# Side-chain swaps in a minibinder against Endonuclease III

Target, Endonuclease III: MISSAKFSPNSLRSTVNNLPSKTSEATYTGPEPASPAQVHALIAELRRLYPNATCSLNYTNPLELLVATQLSAQCTDERVNIVTAHLFQKYRCVEDFATVSQEELEQDIRSTGFYRNKAKNIRATCQRIITHYGGEVPRTMPDMLSLAGVARKTANVVLGNAFAIVEGVVVDTHVGRLSRRFGWTKHEDPVKVEQELMRIIPENDWLDLSHLLIFHGRAICHARKPLCEQCTLASLCPAAGRIKG

Starting minibinder: QPPPLTEADLTSYDREELQYALMMVNDKDPDIQDMSKEEIKEKLREELLDAGYSDERIDLMIAAYFESILEAYF

Predicted starting complex, target first:
């Protein structure tokens, strides 16, 4: 979920003379930001650019996705997938996670880092699933939020990808950044960003939008020095060419 | 000559870059929770220097964002 893109100085990024003179800085001339027309055009182009955008975490069932998502905190998806390839051979059901010692689980997830809190939260999550949800990962937002270490982002990941229950938009750092750059929101708070996106984005696009924005954020629209010169969305983006260094 | 940097010169993407640096430190050494905050700051500086940040900007980024980023994981 976190961008793995590494910024580097680009000696060919001196395109100042070739930027649209005042258009990219003084006069955005695309559709009104957040209007249905702008939103539709952005999503359509994102779908063409990233036809295979999907959840990057490997899982075969909702419990696996819930655990993998908790492991992904401050950890690359690639690292999580390496760890879970072994982890899910050893822990095959919710009871396996709920009854393992803290110390043993810490060892098994160690390379994801922050493993003391991750192990504590995974064990508590699985214990609560057993005692309060009949051993099954719950399928509503309030019940997901009751689980240790599960905030709305994690809940939306699991509900949307494992159950096809789309109650909101997953807002990570990429989604937040691109939403602000596209003029969809001014908020930094992921909860408020999600609320605004739910108002302007068609419900049928909520699940895919998060994947599309994450892929674009990794490939082109970096936090530092976005590659706006290579971005086919630039004509639809009020921020194109105006990102402060 | 340009004026010295201040915290007002930082943007939200500086916060994202510090958070990404923490992820890279974590990937290289997963025992980060056993490090002192000063050890973590030194490793973050190494990552950010490698990414081309000046020591001046790194100082500001750490001062502005380090505690808030780390709080969620400790």
């Amino acid at each position: 979920m976190i961008s793995s893109a590494k910024f580097s100085p680009n000696s060919l990024r001196s395109t100042v003379n070739n930027l649209p003179s005042k258009t990219s800085e003084a006069t955005y001339t695309g559709p009104e930001p957040a209007s249905p027309a702008q939103v539709h055009a952005l999503i359509a182009e994102l779908r063409r650019l990233y036809p295979n955008a999907t959840c990057s975490l490997n899982y075969t069932n909702p419990l696996e996705l819930l655990v993998a998502t908790q492991l992904s905190a401050q950890c690359t998806d690639e690292r999580v997938n390496i760890v879970t390839a072994h982890l899910f051979q050893k822990y095959r059901c919710v009871e396996d996670f709920a009854t393992v010692s803290q110390e043993e689980l810490e060892q098994d997830i160690r390379s994801t880092g922050f493993y003391r809190n991750k192990a504590k939260n995974i064990r508590a999550t699985c214990q609560r699933i057993i005692t309060h949800y009949g051993g099954e990962v719950p399928r509503t937002m309030p019940d997901m939020l009751s689980l240790a270490g599960v905030a709305r982002k994690t809940a939306n990941v699991v509900l949307g990808n494992a159950f096809a229950i789309v109650e909101g938009v997953v807002v990570d750092t990429h989604v937040g950044r691109l939403s602000r750059r596209f003029g969809w929101t001014k908020h930094e708070d992921p909860v408020k960003v999600e609320q605004e996106l739910m108002r302007i984005i068609p419900e049928n696009d909520w699940l895919d939008l998060s994947h599309l924005l994450i892929f674009h954020g990794r490939a082109i629209c970096h936090a530092r020095k976005p590659l706006c010169e290579q971005c086919t969305l630039a004509s639809l983006c009020p921020a194109a060419g105006r990102i402060k260094g | 000559q340009p004026p010295p940097l201040t915290e007002a010169d930082l943007t939200s993407y500086d916060r994202e870059e510090l958070q990404y640096a923490l992820m890279m430190v974590n990937d290289k050494d997963p025992d980060i929770q056993d490090m002192s905050k000063e050890e973590i700051k030194e490793k973050l500086r190494e990552e950010l220097l490698d990414a081309g940040y000046s020591d001046e900007r790194i100082d500001l980024m750490i001062a502005a964002y380090f505690e808030s980023i780390l709080e969620a994981y400790f």

Every structure and binding outcome here is a computed prediction, not a measurement.

## Tyrosine 13 to aspartate, phenylalanine 74 to methionine

With these two swaps in the binder, predicted affinity comes out ahead of the starting design's. In helix 1, binder Tyr13 rests against target Ala223, whereas Asp13 forms a salt bridge with target Arg181. At the binder's C-terminus, Met74 keeps the old contact with target Phe114 and adds a backbone hydrogen bond to target Asn117. Binder Gln19 also gains a backbone hydrogen bond to target Gln74.

Pairing an acid with an arginine plausibly helps, though neither swap is tested alone. Both carry forward, and this candidate becomes the current lead.

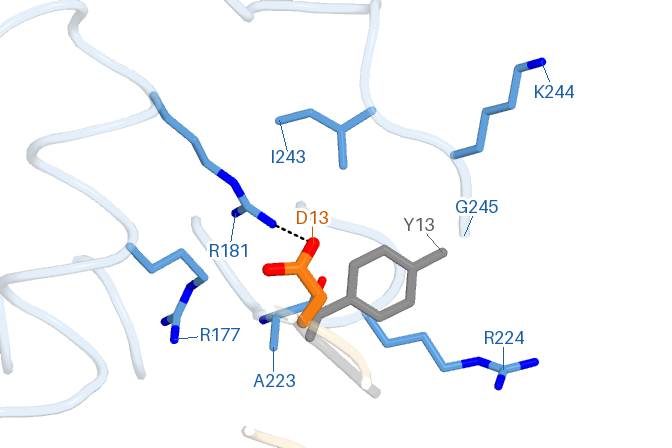
Tyrosine 13 to aspartate near target Arg177, Arg181 and Ala223, with the old side chain gray, the new one orange and target residues blue. The close-ups each come from a single predicted structure, whose polar contacts are dashed; the text counts only contacts that most of the models share.

## Aspartate 31 to glutamine, methionine 74 to alanine

As for this pair, the binder is predicted to end up binding far worse than the current lead, and it cannot be placed reliably on the target. In the lead, loop residue Asp31 makes a salt bridge to target Arg110 and a hydrogen bond to target Tyr115. Glutamine lacks the charge, while alanine lacks most of the side chain that Met74 lays against target Phe114. Either loss could be responsible, and both swaps are dropped.

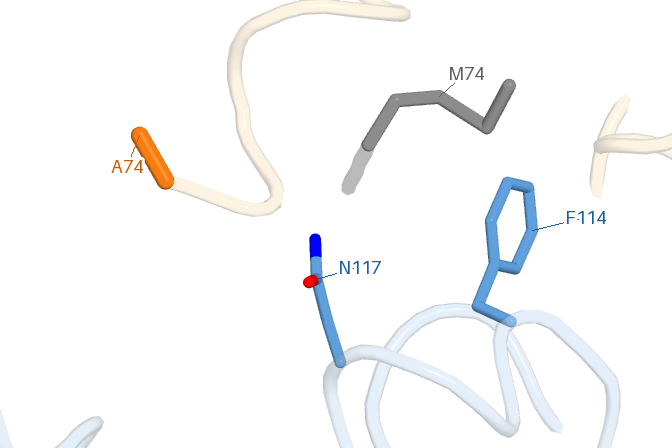
Methionine 74 to alanine, overlaid on the lead's pose beside target Phe114 and Asn117.

## Leucine 22 to methionine

On this single swap, computed binding goes down sharply, leaving no dependable bound structure. Binder Leu22, in helix 1, sits against target Gln74. Methionine is also hydrophobic, but it is unbranched and more flexible, so the site seems to depend on leucine's shape. Leu22 stays.

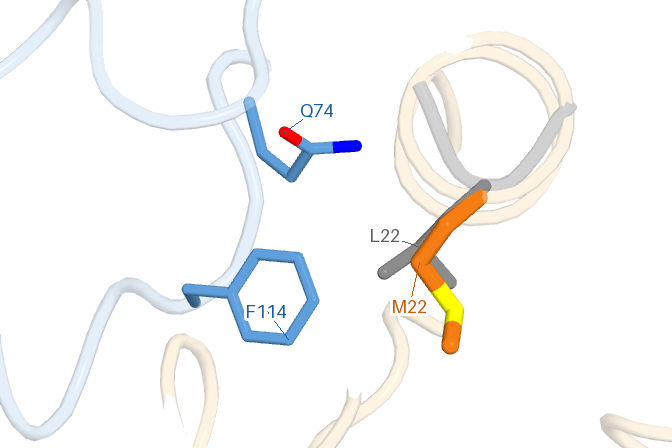
Leucine 22 to methionine, overlaid on the lead's pose beside target Gln74 and Phe114.

## Glutamine 19 to glutamate, leucine 22 to phenylalanine

The predicted change in binding for these helix 1 swaps is a decrease. Binder Gln19 has a backbone hydrogen bond to target Gln74, but Glu19 only grazes target Gln74 and Thr173. Phe22, despite its size, makes less contact with Gln74 than leucine does.

A new backbone hydrogen bond between binder Ala51 and target Arg224 apparently fails to offset the looser fit around Gln74. The current lead stands.

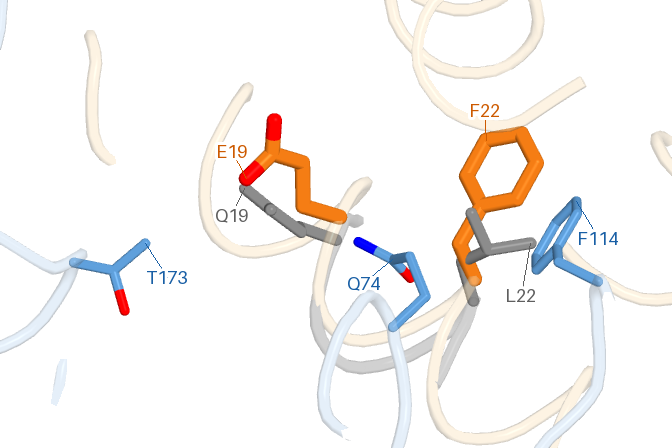
Glutamine 19 to glutamate and leucine 22 to phenylalanine, with target Gln74, Phe114 and Thr173.

## Glutamate 17 to threonine, proline 30 to alanine, alanine 51 to serine, methionine 74 to serine

This candidate is expected to bind far more loosely than the current lead, and its position on the target is uncertain. In the lead, Glu17 in helix 1 and Ala51 in helix 2 only brush the target around Arg224. Binder Pro30 and Met74 have firmer contacts, against target Ser111 and Phe114 respectively.

Losing proline's rigidity or methionine's hydrophobic surface is a reasonable explanation, but the four effects cannot be separated. None of the swaps is kept.

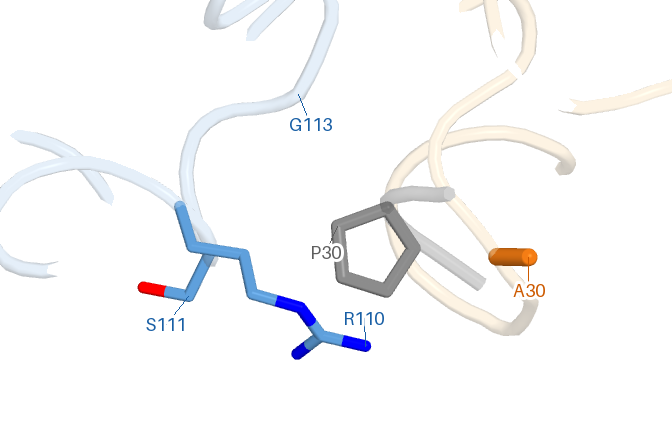
Proline 30 to alanine, overlaid on the lead's pose beside target Arg110, Ser111 and Gly113.

## Tyrosine 73 to leucine, methionine 74 to serine

Set against the current lead, this candidate's modelled affinity comes out far behind, with no trustworthy docked arrangement. Binder Tyr73, in helix 3, lies against target Ala73, Gln74 and Phe114 and hydrogen bonds to Gln74. Leucine offers neither the ring nor the hydroxyl, and serine next door is small and polar. Together they probably strip much of the cover from target Phe114, and both are discarded.

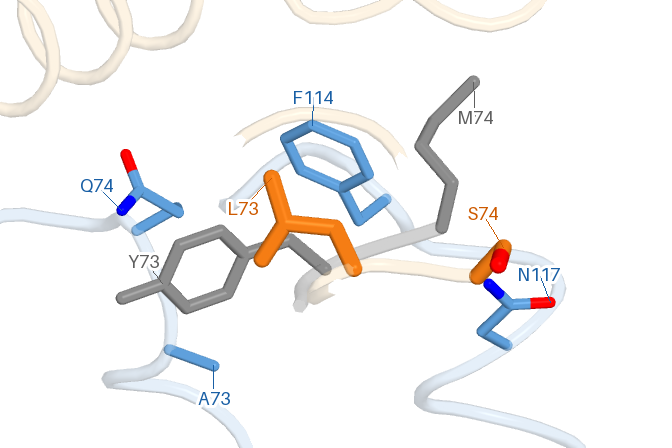
Tyrosine 73 to leucine and methionine 74 to serine, with target Ala73, Gln74, Phe114 and Asn117.

## Aspartate 31 to valine

With valine here, the binder ends up binding far worse in the prediction, and no clear complex emerges. A nonpolar side chain can reproduce neither Asp31's salt bridge to target Arg110 nor its hydrogen bond to target Tyr115. Because the swap comes alone, it shows that this position matters, probably through those polar contacts. Asp31 stays.

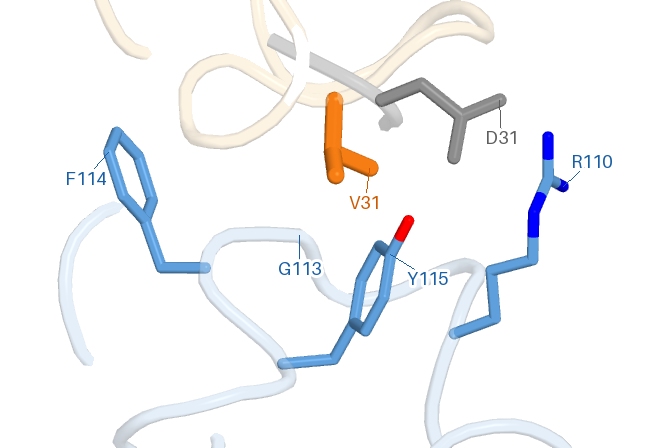
Aspartate 31 to valine, overlaid on the lead's pose beside target Arg110, Phe114 and Tyr115.

## Glutamate 16 to threonine, proline 30 to glutamine, aspartate 31 to valine, aspartate 34 to glutamine

On these four swaps, predicted binding drops steeply, and the binder has no reliable placement. The lead's Glu16 forms salt bridges with target Arg177 and Arg180, its Asp31 with target Arg110, and its Asp34 with target Arg116. All these acids become neutral, and the proline against target Ser111 goes too.

Val31 is already very damaging alone, so the result says little about the other swaps. The current lead is unchanged.

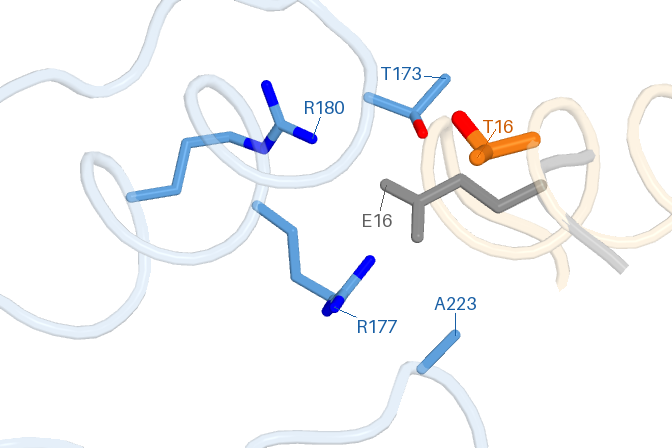
Glutamate 16 to threonine, overlaid on the lead's pose beside target Thr173, Arg177 and Arg180.

## Proline 30 to glutamate, isoleucine 32 to valine

With these loop swaps, the binder is predicted to hold far more loosely than the current lead, without settling into a credible pose. In the lead, Pro30 touches target Ser111 and Ile32 touches target Phe114. Glutamate might seem suited to nearby target Arg110, but it removes a backbone restraint that may position binder Asp31. Valine, meanwhile, shortens a hydrophobic contact. Either could contribute, and the pair is set aside.

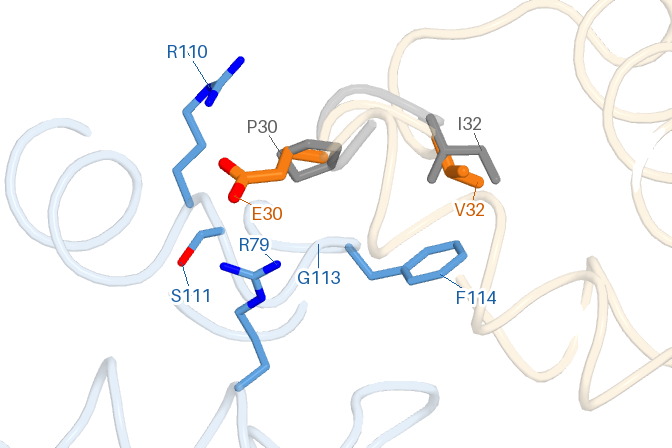
Proline 30 to glutamate and isoleucine 32 to valine, overlaid on the lead's pose beside target Arg110, Ser111 and Phe114.

## Tyrosine 53 to valine

The computed change in binding for this loop swap is an increase. Binder Val53 rests against target Arg224, just as tyrosine does. Elsewhere, binder Glu16 gains a hydrogen bond to target Thr173, and binder Leu70 comes into contact with target Phe114.

The local contact does not explain the gain, though a smaller side chain may let the whole binder seat differently. The Val53 candidate becomes the current lead.

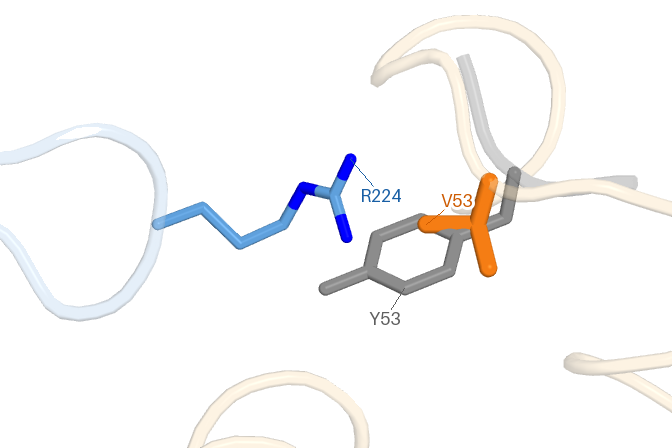
Tyrosine 53 to valine, with target Arg224.

## Aspartate 34 to proline, tyrosine 73 to lysine

This candidate's predicted affinity falls far behind the current lead's, and its bound geometry is unresolved. Proline removes binder Asp34's salt bridge to target Arg116 and constrains the loop. Lysine replaces the ring lying against target Ala73, Gln74 and Phe114, and brings a positive charge toward an arginine-rich surface. Both look like poor chemical matches, although their shares of the loss are unknown. Neither is kept.

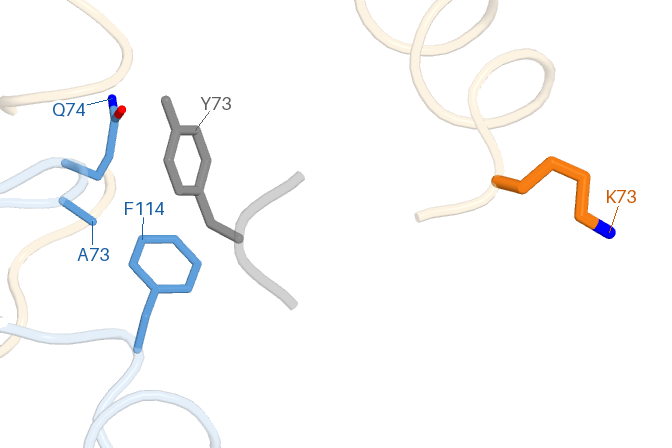
Tyrosine 73 to lysine, overlaid on the lead's pose beside target Ala73, Gln74 and Phe114.

## Serine 12 to isoleucine, glutamate 16 to aspartate, isoleucine 32 to valine, glutamine 33 to glutamate

As for this set, the binder is modelled as binding better. In helix 1, Ser12 hardly reaches target Arg180 and Glu188, whereas the larger Ile12 packs against both. Binder Asp16 keeps the salt bridge to target Arg177 and the packing against target Thr173, but loses the Thr173 hydrogen bond and the contact with target Ala223.

In the binder's loop, Val32 still meets target Phe114. Glu33 retains glutamine's contacts with target Phe114, Tyr115 and Arg116, adding a salt bridge to Arg116 and a hydrogen bond to the Phe114 backbone.

Ile12 and Glu33 supply the new contacts, but no swap is isolated. Valine's acceptance here suggests that replacing Pro30 is the main problem in the earlier Glu30 and Val32 pair. All four swaps enter the current lead.

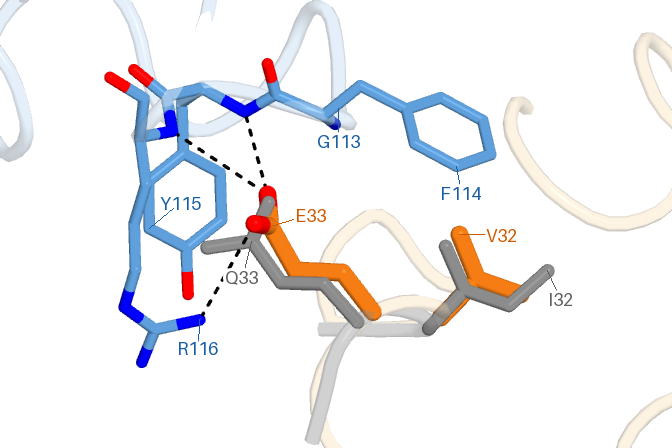
Glutamine 33 to glutamate and isoleucine 32 to valine, with target Phe114, Tyr115 and Arg116.

## Aspartate 50 to glycine

On this swap, predicted binding stays about where it is. Binder position 50, in helix 2, has no lasting contact with the target as either residue, which fits the lack of effect. The current lead keeps Asp50.

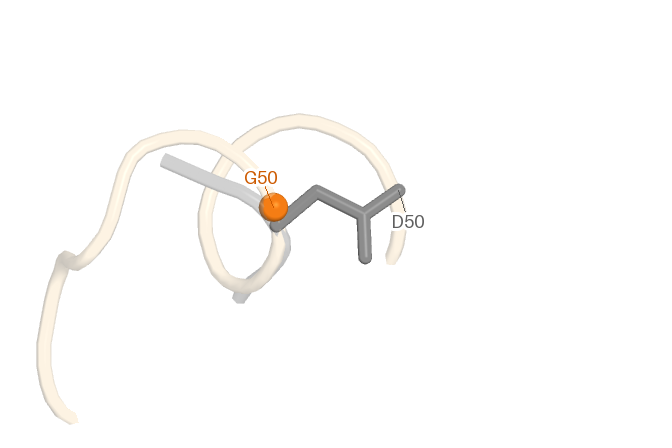
Aspartate 50 to glycine, with no target residue near enough to draw.

## Glutamine 19 to glutamate, alanine 51 to arginine

The modelled change in binding for this pair is essentially none. Binder Glu19 this time preserves the backbone hydrogen bond to target Gln74, and binder Met23 gains one to the same residue. Ala51 has no steady partner, while Arg51 makes a backbone hydrogen bond to target Arg224. The added contacts bring no clear benefit, so the current lead stands.

This hints that Phe22 causes the earlier loss seen with Glu19, although the lead has since changed and Arg51 could be masking a cost.

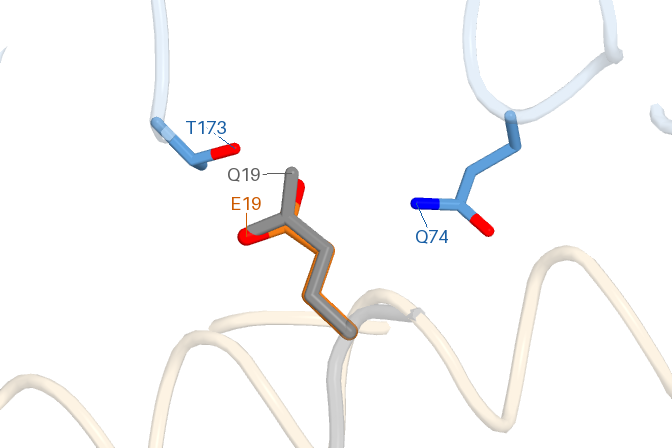
Glutamine 19 to glutamate, with target Gln74 and Thr173.

## Leucine 22 to phenylalanine, asparagine 26 to histidine, proline 30 to valine, aspartate 31 to leucine

This candidate is expected to bind far more loosely than the current lead, and it yields no convincing complex. Binder Asn26, in helix 1, hydrogen bonds to the backbone of target Gln74 and Thr112 while touching target Phe114, a geometry that bulkier histidine may not match.

The other swaps replace Leu22 against target Gln74 and Phe114, Pro30 against target Ser111, and the acid paired with target Arg110. Those three positions all feature in earlier losses, so histidine cannot be singled out. Nothing carries forward.

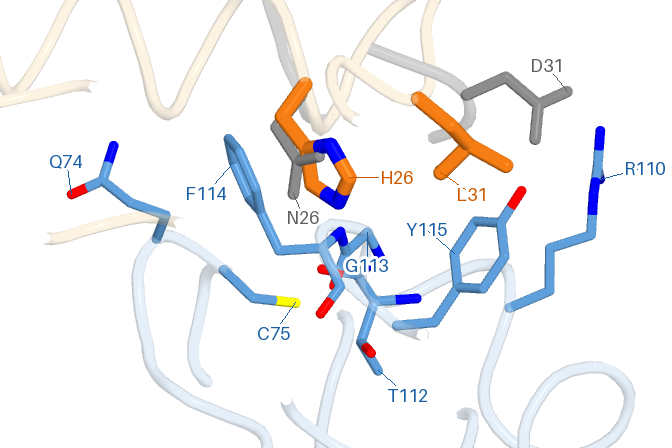
Asparagine 26 to histidine and aspartate 31 to leucine, overlaid on the lead's pose beside target Gln74, Arg110, Thr112 and Tyr115.

## The resulting design

The best design overall carries Ile12, Asp13, Asp16, Val32, Glu33, Val53 and Met74. It is predicted to bind far better than the start, with a confidently modelled interface.

Final sequence: QPPPLTEADLTIDDRDELQYALMMVNDKDPDVEDMSKEEIKEKLREELLDAGVSDERIDLMIAAYFESILEAYM

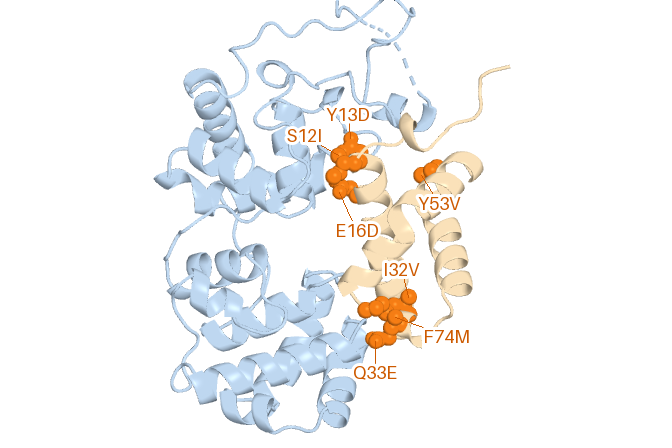
The whole final complex, with the target pale blue, the binder pale orange and side chains that differ from the start as orange spheres.

## What this target wants from a binder

The predictions favor acids facing the target's arginines: binder Asp13 with Arg181, Asp16 with Arg177, Asp27 with Arg79, Asp31 with Arg110, and Glu33 and Asp34 with Arg116. The evidence is most direct for Asp31, while Asp27 is supported only by its modelled contact.

They also favor a close fit around target Gln74 and Phe114. The binder supplies it with leucine at 22, methionine at the untested position 23, hydrogen-bonding asparagine at 26, a branched hydrophobic residue at 32, tyrosine at 73 and a sizeable hydrophobic residue at 74. Elsewhere on the binder, valine is preferred to tyrosine at 53, and isoleucine at 12 adds packing.

The clearest things to avoid are a nonpolar replacement for binder Asp31 and a change of shape at Leu22, where even methionine is costly. Every candidate that replaces binder Pro30 or Tyr73, or shrinks Met74, is also predicted to bind far worse, though always alongside other swaps.